Side-chain choices for a minibinder against an Actinomycetes N-acetyltransferase

A tryptophan on the N-terminal strand is the most distinctive residue of this site on an N-acetyltransferase from Actinomycetes. Nearby helices add a lysine, two serines and further aromatic rings. The binder is a 66-residue miniprotein with a helix and three strands. Every structure and binding effect described here is computed, so however plausible they look, none is a measurement.

The target, possibly one domain of the full protein: MKWLHPEGFEADDDTARIDIDAVHGFLRTAYWSPNVPRDVVERSIAGSLNVAVYAPTGELVAFARAATDRATYAWIADVFVLPEHRGHGLGKFVMSSLLGHPDMQGLRRLMLATKDAHELYRQYGFTELPDLTTMMVIRHDPTTLYAE

The starting binder: MTLEEALAELRARARRMAEAAGRDDEEYPIYFDFKALDENGEEYDWVADFIVRNGRIVGVKVRKLQ

Backbone model:
Amino acid sequence: MKWLHPEGFEADDDTARIDIDAVHGFLRTAYWSPNVPRDVVERSIAGSLNVAVYAPTGELVAFARAATDRATYAWIADVFVLPEHRGHGLGKFVMSSLLGHPDMQGLRRLMLATKDAHELYRQYGFTELPDLTTMMVIRHDPTTLYAE
Amino acid sequence: MTLEEALAELRARARRMAEAAGRDDEEYPIYFDFKALDENGEEYDWVADFIVRNGRIVGVKVRKLQ
């Protein structure tokens, strides 16, 4: 499934089209996944619903991933726009494409974690958790998980 | 501009884009984000996907952003 943007960008859910090296190159420097191995990125993409945004010239410029069974729950992860392509509304475009995807409808719960993009996600109806006592987590520290 | 007025303008633009794109191999949305007034005269951000098939608009999906 493809979405056409008026400035000539294209969003595409075709996982086979994704430039794994481009996504890995960003994610290995991201604050939530420093030093993430390429094979971890590749396996995560293979197991997920993905939307990538492509420039008119064909390169991947933005990305978003939903870890989901496409029936009950989704975890939104690895949302980014490459720095040189910011200022064109592509964060909103990739999120609108992902959340508007047919397989993202009717889910019981959509979840994500963010350090600094709360306003973007709030526009789509995400809120801080109302009751922290009903949610539990095992967290591995992302700053050390892939060390070495 | 009201949502209805904005959608009318964007529909005309989407039609021109669909003709220029020449994509006959699948159904696809043309995406816009824009500001418009709701039924109460309050301004919001919106997203519209104009669904294109065989160079023709066959539907629209509209979402209000909060």

In the starting model, the binder's first strand pairs with the target's N-terminal strand through backbone hydrogen bonds from P29 and Y31 to target L4. The Y31 ring lies against target H5, F93 and S96, while the binder's tail reaches target Q123 and Y124. Each variant is made from the incumbent, the best design so far, and compared with it. Residues are the binder's unless marked as the target's.

R13Q/M17Q/R63A is predicted to be severely damaging. In the helix, M17 rests on target L4 and P6 and R13 grazes that proline, while R63 on the third strand has no stable partner. The variant cannot be placed reliably on the target. Putting a polar amide at a hydrophobic contact is a plausible cause, but the three edits cannot be separated.

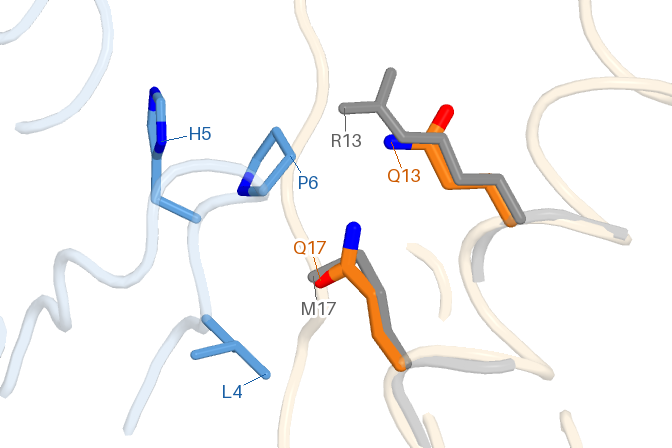
M17Q and R13Q, laid onto the incumbent's pose near target L4, H5 and P6, with old side chains gray, new ones orange and target residues blue. Each close-up shows one of several predicted models, with close polar atoms joined by dashes; the text goes by what most predictions agree on, which may be fewer bonds.

With E26F, predicted affinity is lower. This loop position makes no lasting contact with the target as either glutamate or phenylalanine, so the contacts do not explain the loss.

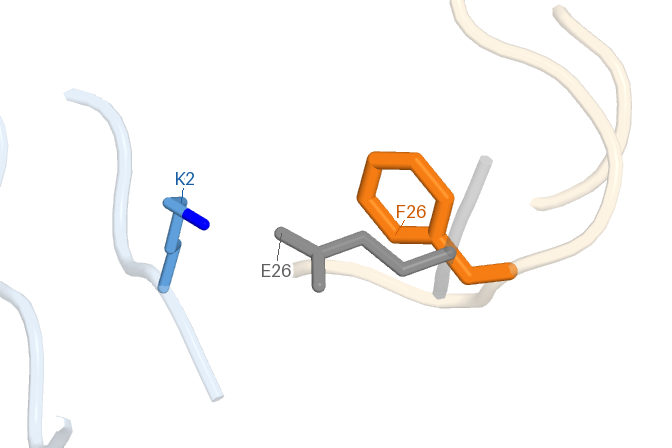
E26F, shown with target K2.

I30Y, on the first strand, is predicted to be deleterious. Both side chains lie against target L4, and the variant even adds contacts from R23 to target L4 and from Y28 to target K2. Extra contacts evidently guarantee nothing, and a bulky ring may suit this strand less well than a beta-branched side chain.

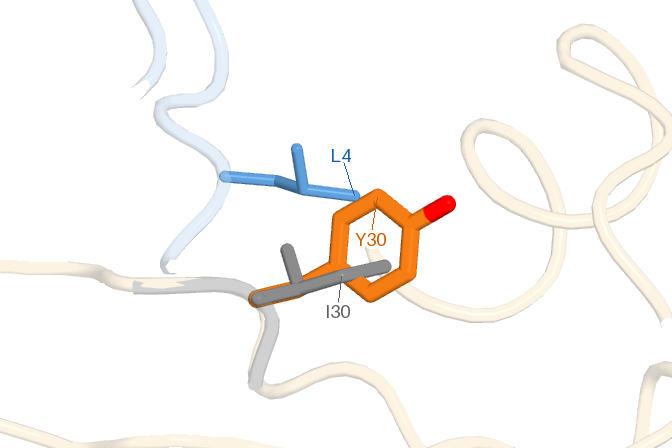
I30Y beside target L4.

R15E/I30V/D49F is predicted to be advantageous and becomes the incumbent. Helix position 15 stays out of the interface, and V30 keeps the contact with target L4. On the second strand, D49 only brushes target W3, whereas F49 packs against target W3 and S96. An aromatic ring is a more natural neighbor for tryptophan than a carboxylate, although this variant alone cannot assign the credit.

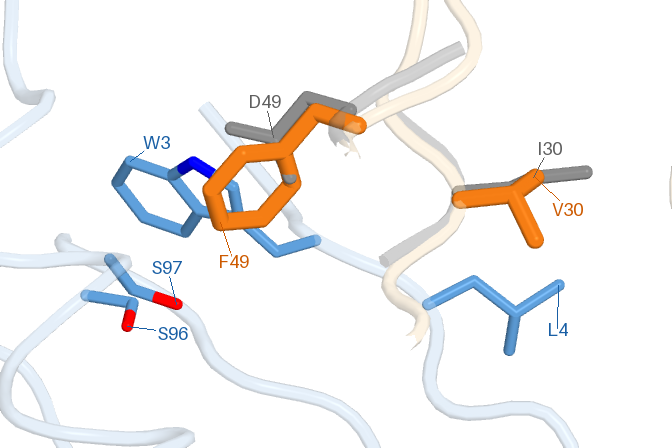
D49F and I30V with target W3, L4, S96 and S97.

Y31F lowers predicted affinity. The phenylalanine keeps the backbone bond to target L4 and the packing on target H5, F93 and S96, and also meets target K92. Since only the hydroxyl is removed, it probably contributes something, though the contacts show no specific partner for it.

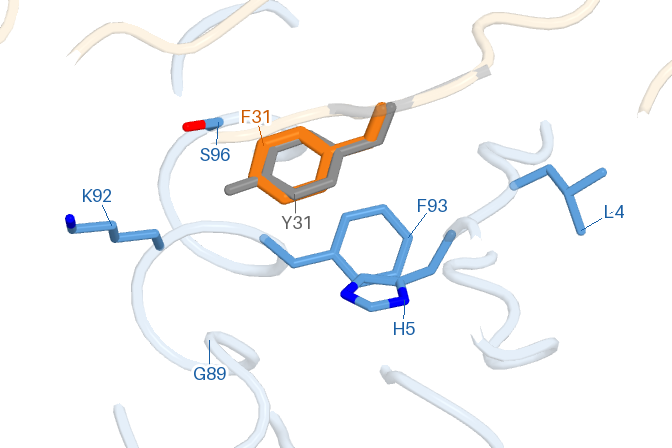
Y31F among target L4, H5, K92, F93 and S96.

For Y31A/D45A/L65M, the prediction is strongly deleterious, and no dependable binding pose emerges. The edits remove the Y31 ring, delete the second-strand carboxylate that forms a salt bridge with target K92 and a hydrogen bond with target Q123, and alter a tail residue lying on target K92, Q123 and Y124. Any of these could contribute.

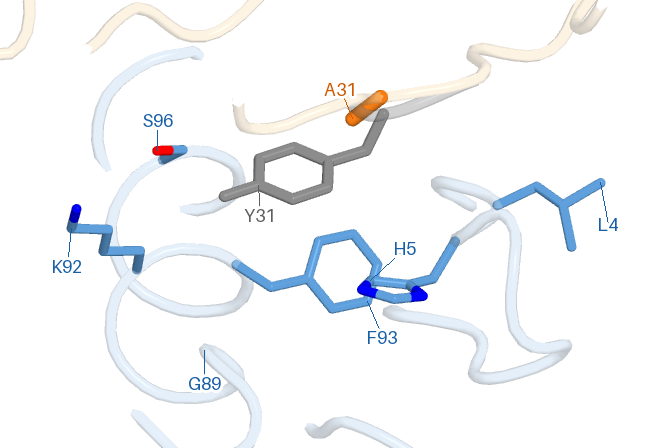
Y31A, overlaid on the incumbent's pose, with target L4, H5, K92, F93 and S96.

V30L/V47L/Q66H is predicted to be damaging. L30 still meets target L4, second-strand L47 makes only glancing contacts, and H66 adds packing on target Q123 while keeping the backbone bond to it. Elsewhere, R63 loses its packing on target Y124, L65 leaves target K92, and R23 comes close to the like charge of target K2. The substitutions may shift the binder enough to spoil neighboring contacts.

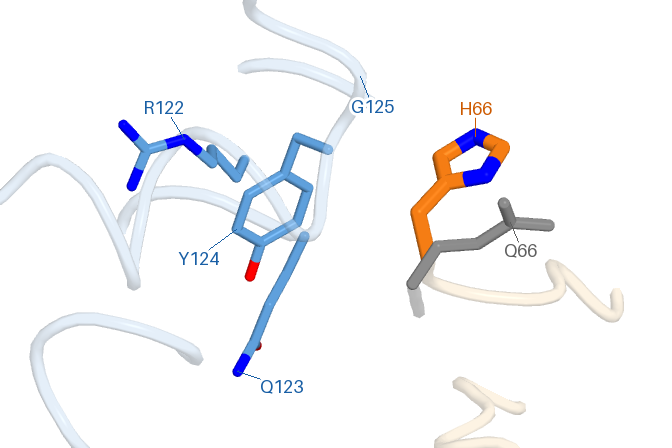
Q66H near target R122, Q123, Y124 and G125.

Predicted affinity is higher with E19K/A20E/N54Q, and all three edits are carried forward. Neither the two helix positions nor loop position 54 engages the target before or after. An effect on the binder's own fold is conceivable, but the interface offers no explanation.

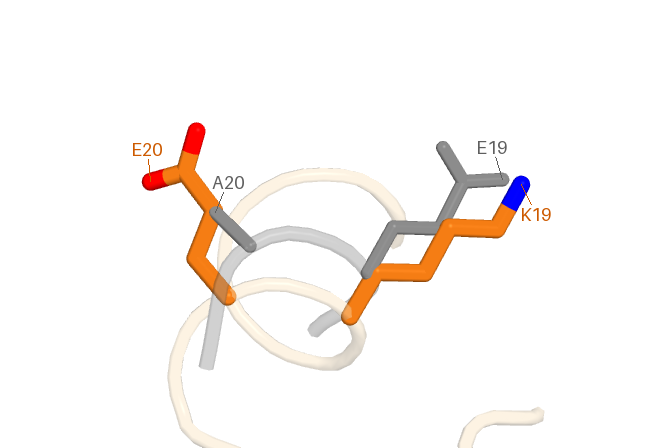
E19K and A20E, with no target residue close enough to be drawn.

F49I is predicted to be highly damaging. Isoleucine loses the ring's contacts with target W3 and S96, and the backbone bond from Q66 to target Q123 also disappears. This single edit suggests that hydrophobicity is not enough at position 49, and that the reach and flat face of phenylalanine matter.

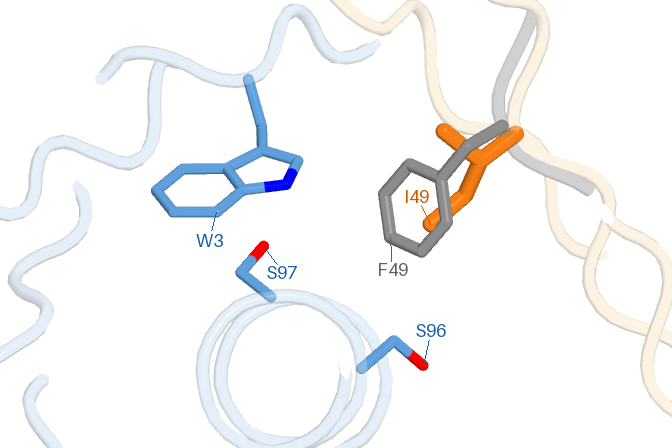
F49I with target W3, S96 and S97.

P29I gives much higher predicted affinity and joins the incumbent. Isoleucine keeps the packing on target M1 and W3 and the backbone bond to target L4, and adds a backbone bond to target K2. Proline has no amide hydrogen to donate, so replacing it plausibly lets the strand pairing extend. Y28 now packs against target K2 and D33 against target K92. The gain comes despite the loss of the D45 salt bridge and the approach of R23 to target K2.

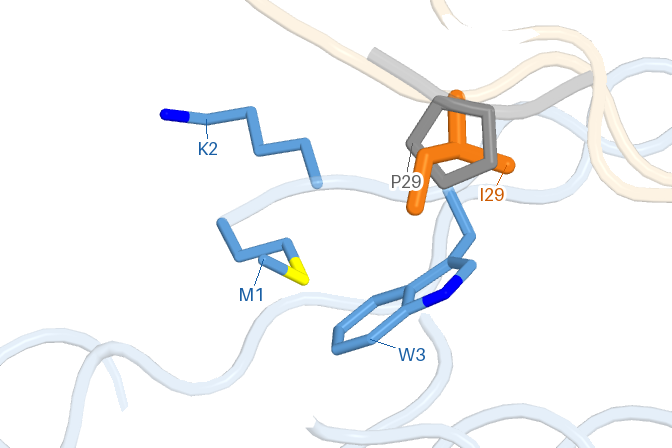
P29I alongside target M1, K2 and W3.

M17V/E26Y/Y31L is predicted to be very deleterious. Position 17 trades target P6 for target L4, and position 26 loses its faint touch on target K2. L31 holds the backbone bond and target F93 and S96, but misses target H5. Packing by I29 on target M1, D33 on target K92 and R63 on target Y124 also goes. The result fits a need for tyrosine at position 31 without isolating it.

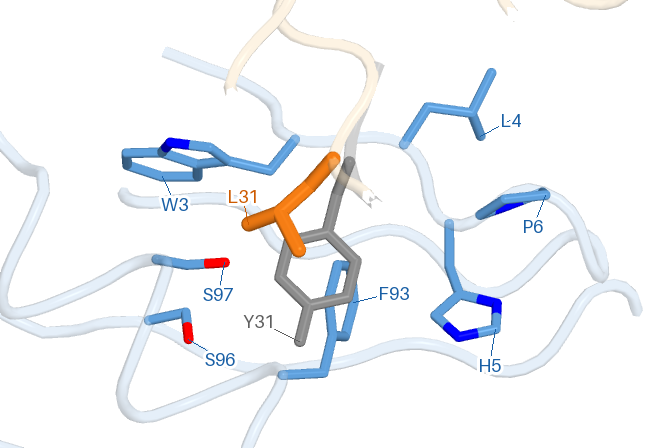
Y31L with target W3, L4, H5, F93 and S96.

Predicted affinity falls steeply with I29L/Y31R/F32L. All three sit in the pairing strand, where the original side chains cover target M1, W3, H5, P6, F93 and S96. The variant has no trustworthy pose, so its contacts cannot be read, though a charge in place of the central ring is a reasonable suspect.

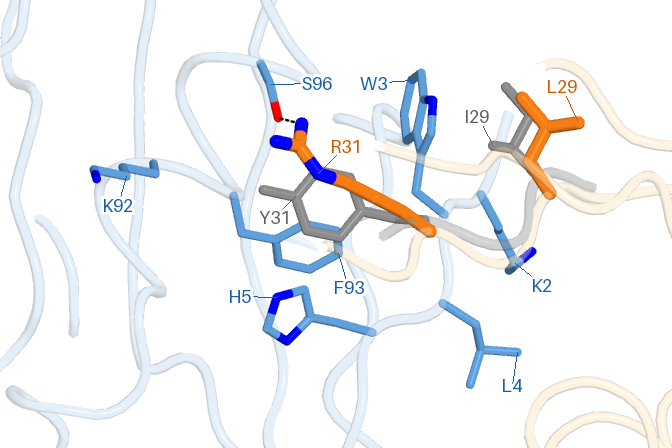
Y31R and I29L with target K2, W3, L4, H5, F93 and S96.

V30K is predicted to be damaging. Valine only skims target L4 in this incumbent, while lysine packs against it. R23 also reaches target L4 and E26 forms a salt bridge with target K2, but M17 comes off target P6. As with tyrosine and leucine here, the cost may lie in giving up a compact, strand-favoring side chain.

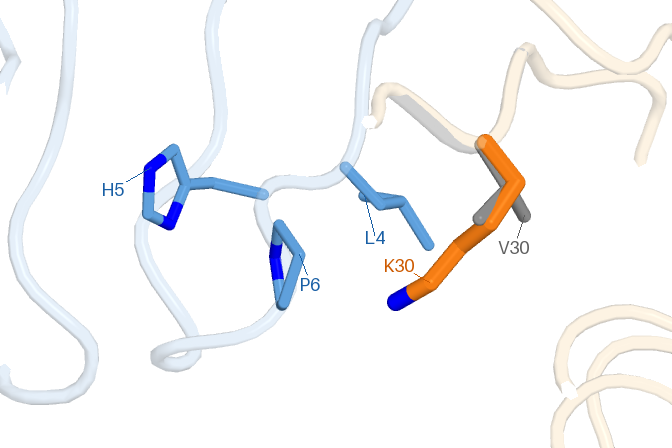
V30K near target L4, H5 and P6.

R13L is predicted to be neutral, and the incumbent stands. Arginine's marginal contact with target P6 vanishes with leucine, suggesting that this helix position contributes little to the interface.

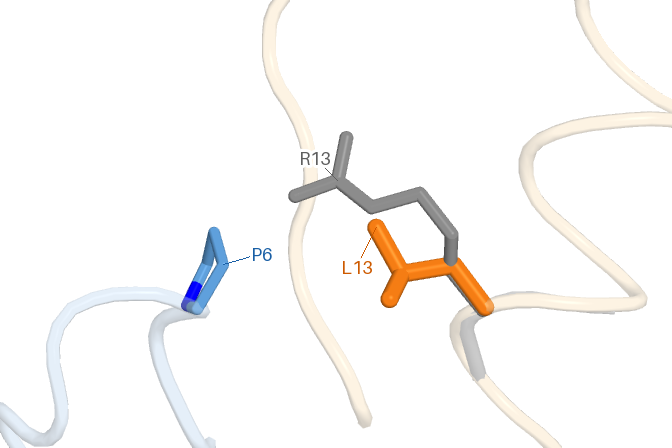
R13L, shown with target P6.

With Y31R/D45E/F49D, predicted affinity is far lower. R31 keeps the backbone bond, packs against target W3, F93, S96 and S97, and hydrogen bonds to the last two, while E45 makes a salt bridge with target K92. However, position 31 loses target H5, D49 scarcely reaches target W3, D33 leaves target K92, and R63 lets go of target Y124. The new polar bonds apparently cannot repay the loss of two rings and these surrounding contacts.

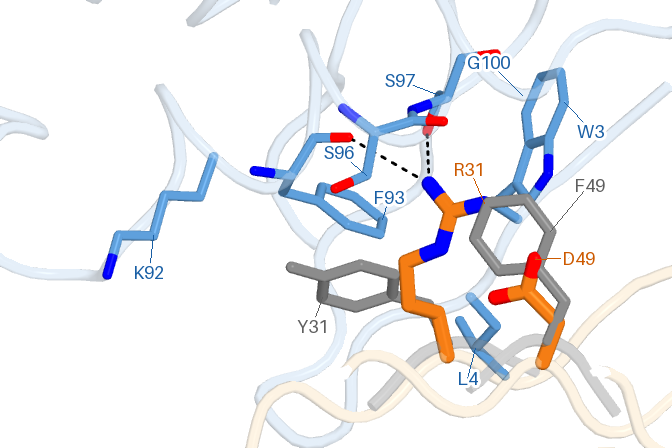
Y31R and F49D with target W3, L4, K92, F93, S96 and S97.

I29N/D45L/L65F is predicted to be deleterious. N29 retains both backbone bonds and adds a hydrogen bond to the backbone of target K2, but no longer covers target M1. L45 packs against target K92, F65 adds target Q123, and E26 pairs with target K2, yet Y31 slips off target S96. Poorer packing along the first strand may outweigh the gains, though no one edit can be blamed.

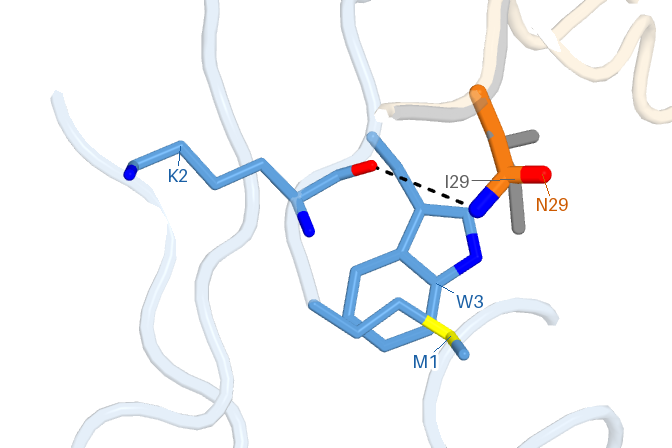
I29N beside target M1, K2 and W3.

A18V/K19E/I29P sharply lowers predicted affinity. The two helix positions remain outside the interface. Proline forfeits the backbone bond to target K2, the Y28 and D33 contacts go, and R63 loses its hydrogen bond to target Y124, although the D45 salt bridge returns. This largely mirrors P29I, making proline the likely cause.

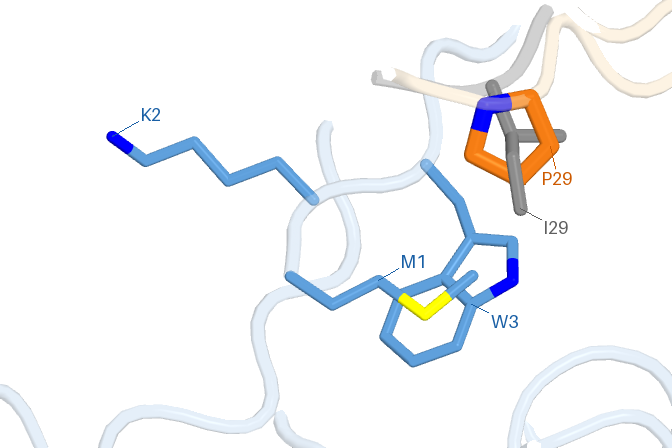
I29P next to target M1, K2 and W3.

R13E/R23L/Q66R is predicted to be tolerated, with no clear gain, and is not kept. E13 loses the light touch on target P6. In the loop, L23 gives up both a salt bridge with target E10 and a like-charge approach to target K2, effects that may cancel. R66 keeps the backbone bond to target Q123 and also reaches target G125.

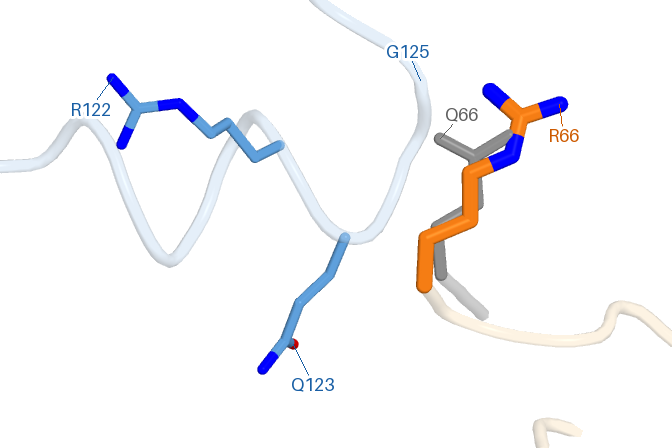
Q66R with target R122, Q123 and G125.

The best design overall carries R15E/E19K/A20E/P29I/I30V/D49F/N54Q. Its predicted affinity is far higher than that of the starting binder, and its interface is modelled with confidence.

Its sequence: MTLEEALAELRARAERMAKEAGRDDEEYIVYFDFKALDENGEEYDWVAFFIVRQGRIVGVKVRKLQ

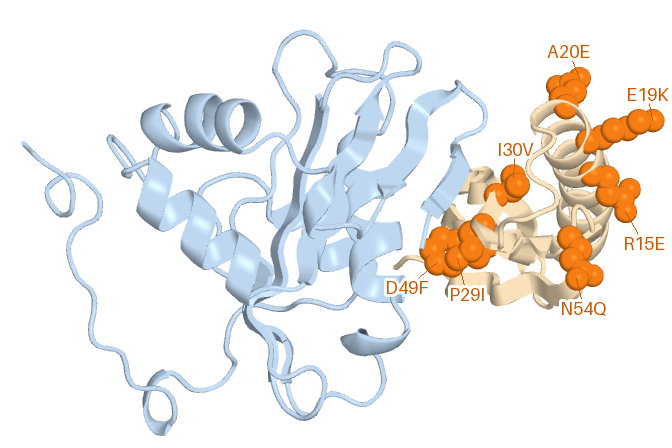
The final complex, with the target pale blue, the binder pale orange and side chains that differ from the start as orange spheres.

The predictions favor a binder strand that pairs with the backbone of target K2 and L4. Position 29 does best with isoleucine, which offers a free backbone NH and covers target M1 and W3. Position 30 appears to prefer a compact beta-branched residue, and position 31 favors tyrosine against target H5, F93 and S96. On the next strand, phenylalanine at position 49 reaches target W3 and S96. Around this core, M17 and F32 cover target P6, while R63, L65 and Q66 lie along target K92, Q123 and Y124. Positions 13, 23 and 66 seem to allow some variation. The predictions argue against proline at 29, long or bulky side chains at 30, phenylalanine at 26, and replacing either ring at 31 or 49, even in exchange for more hydrogen bonds or salt bridges.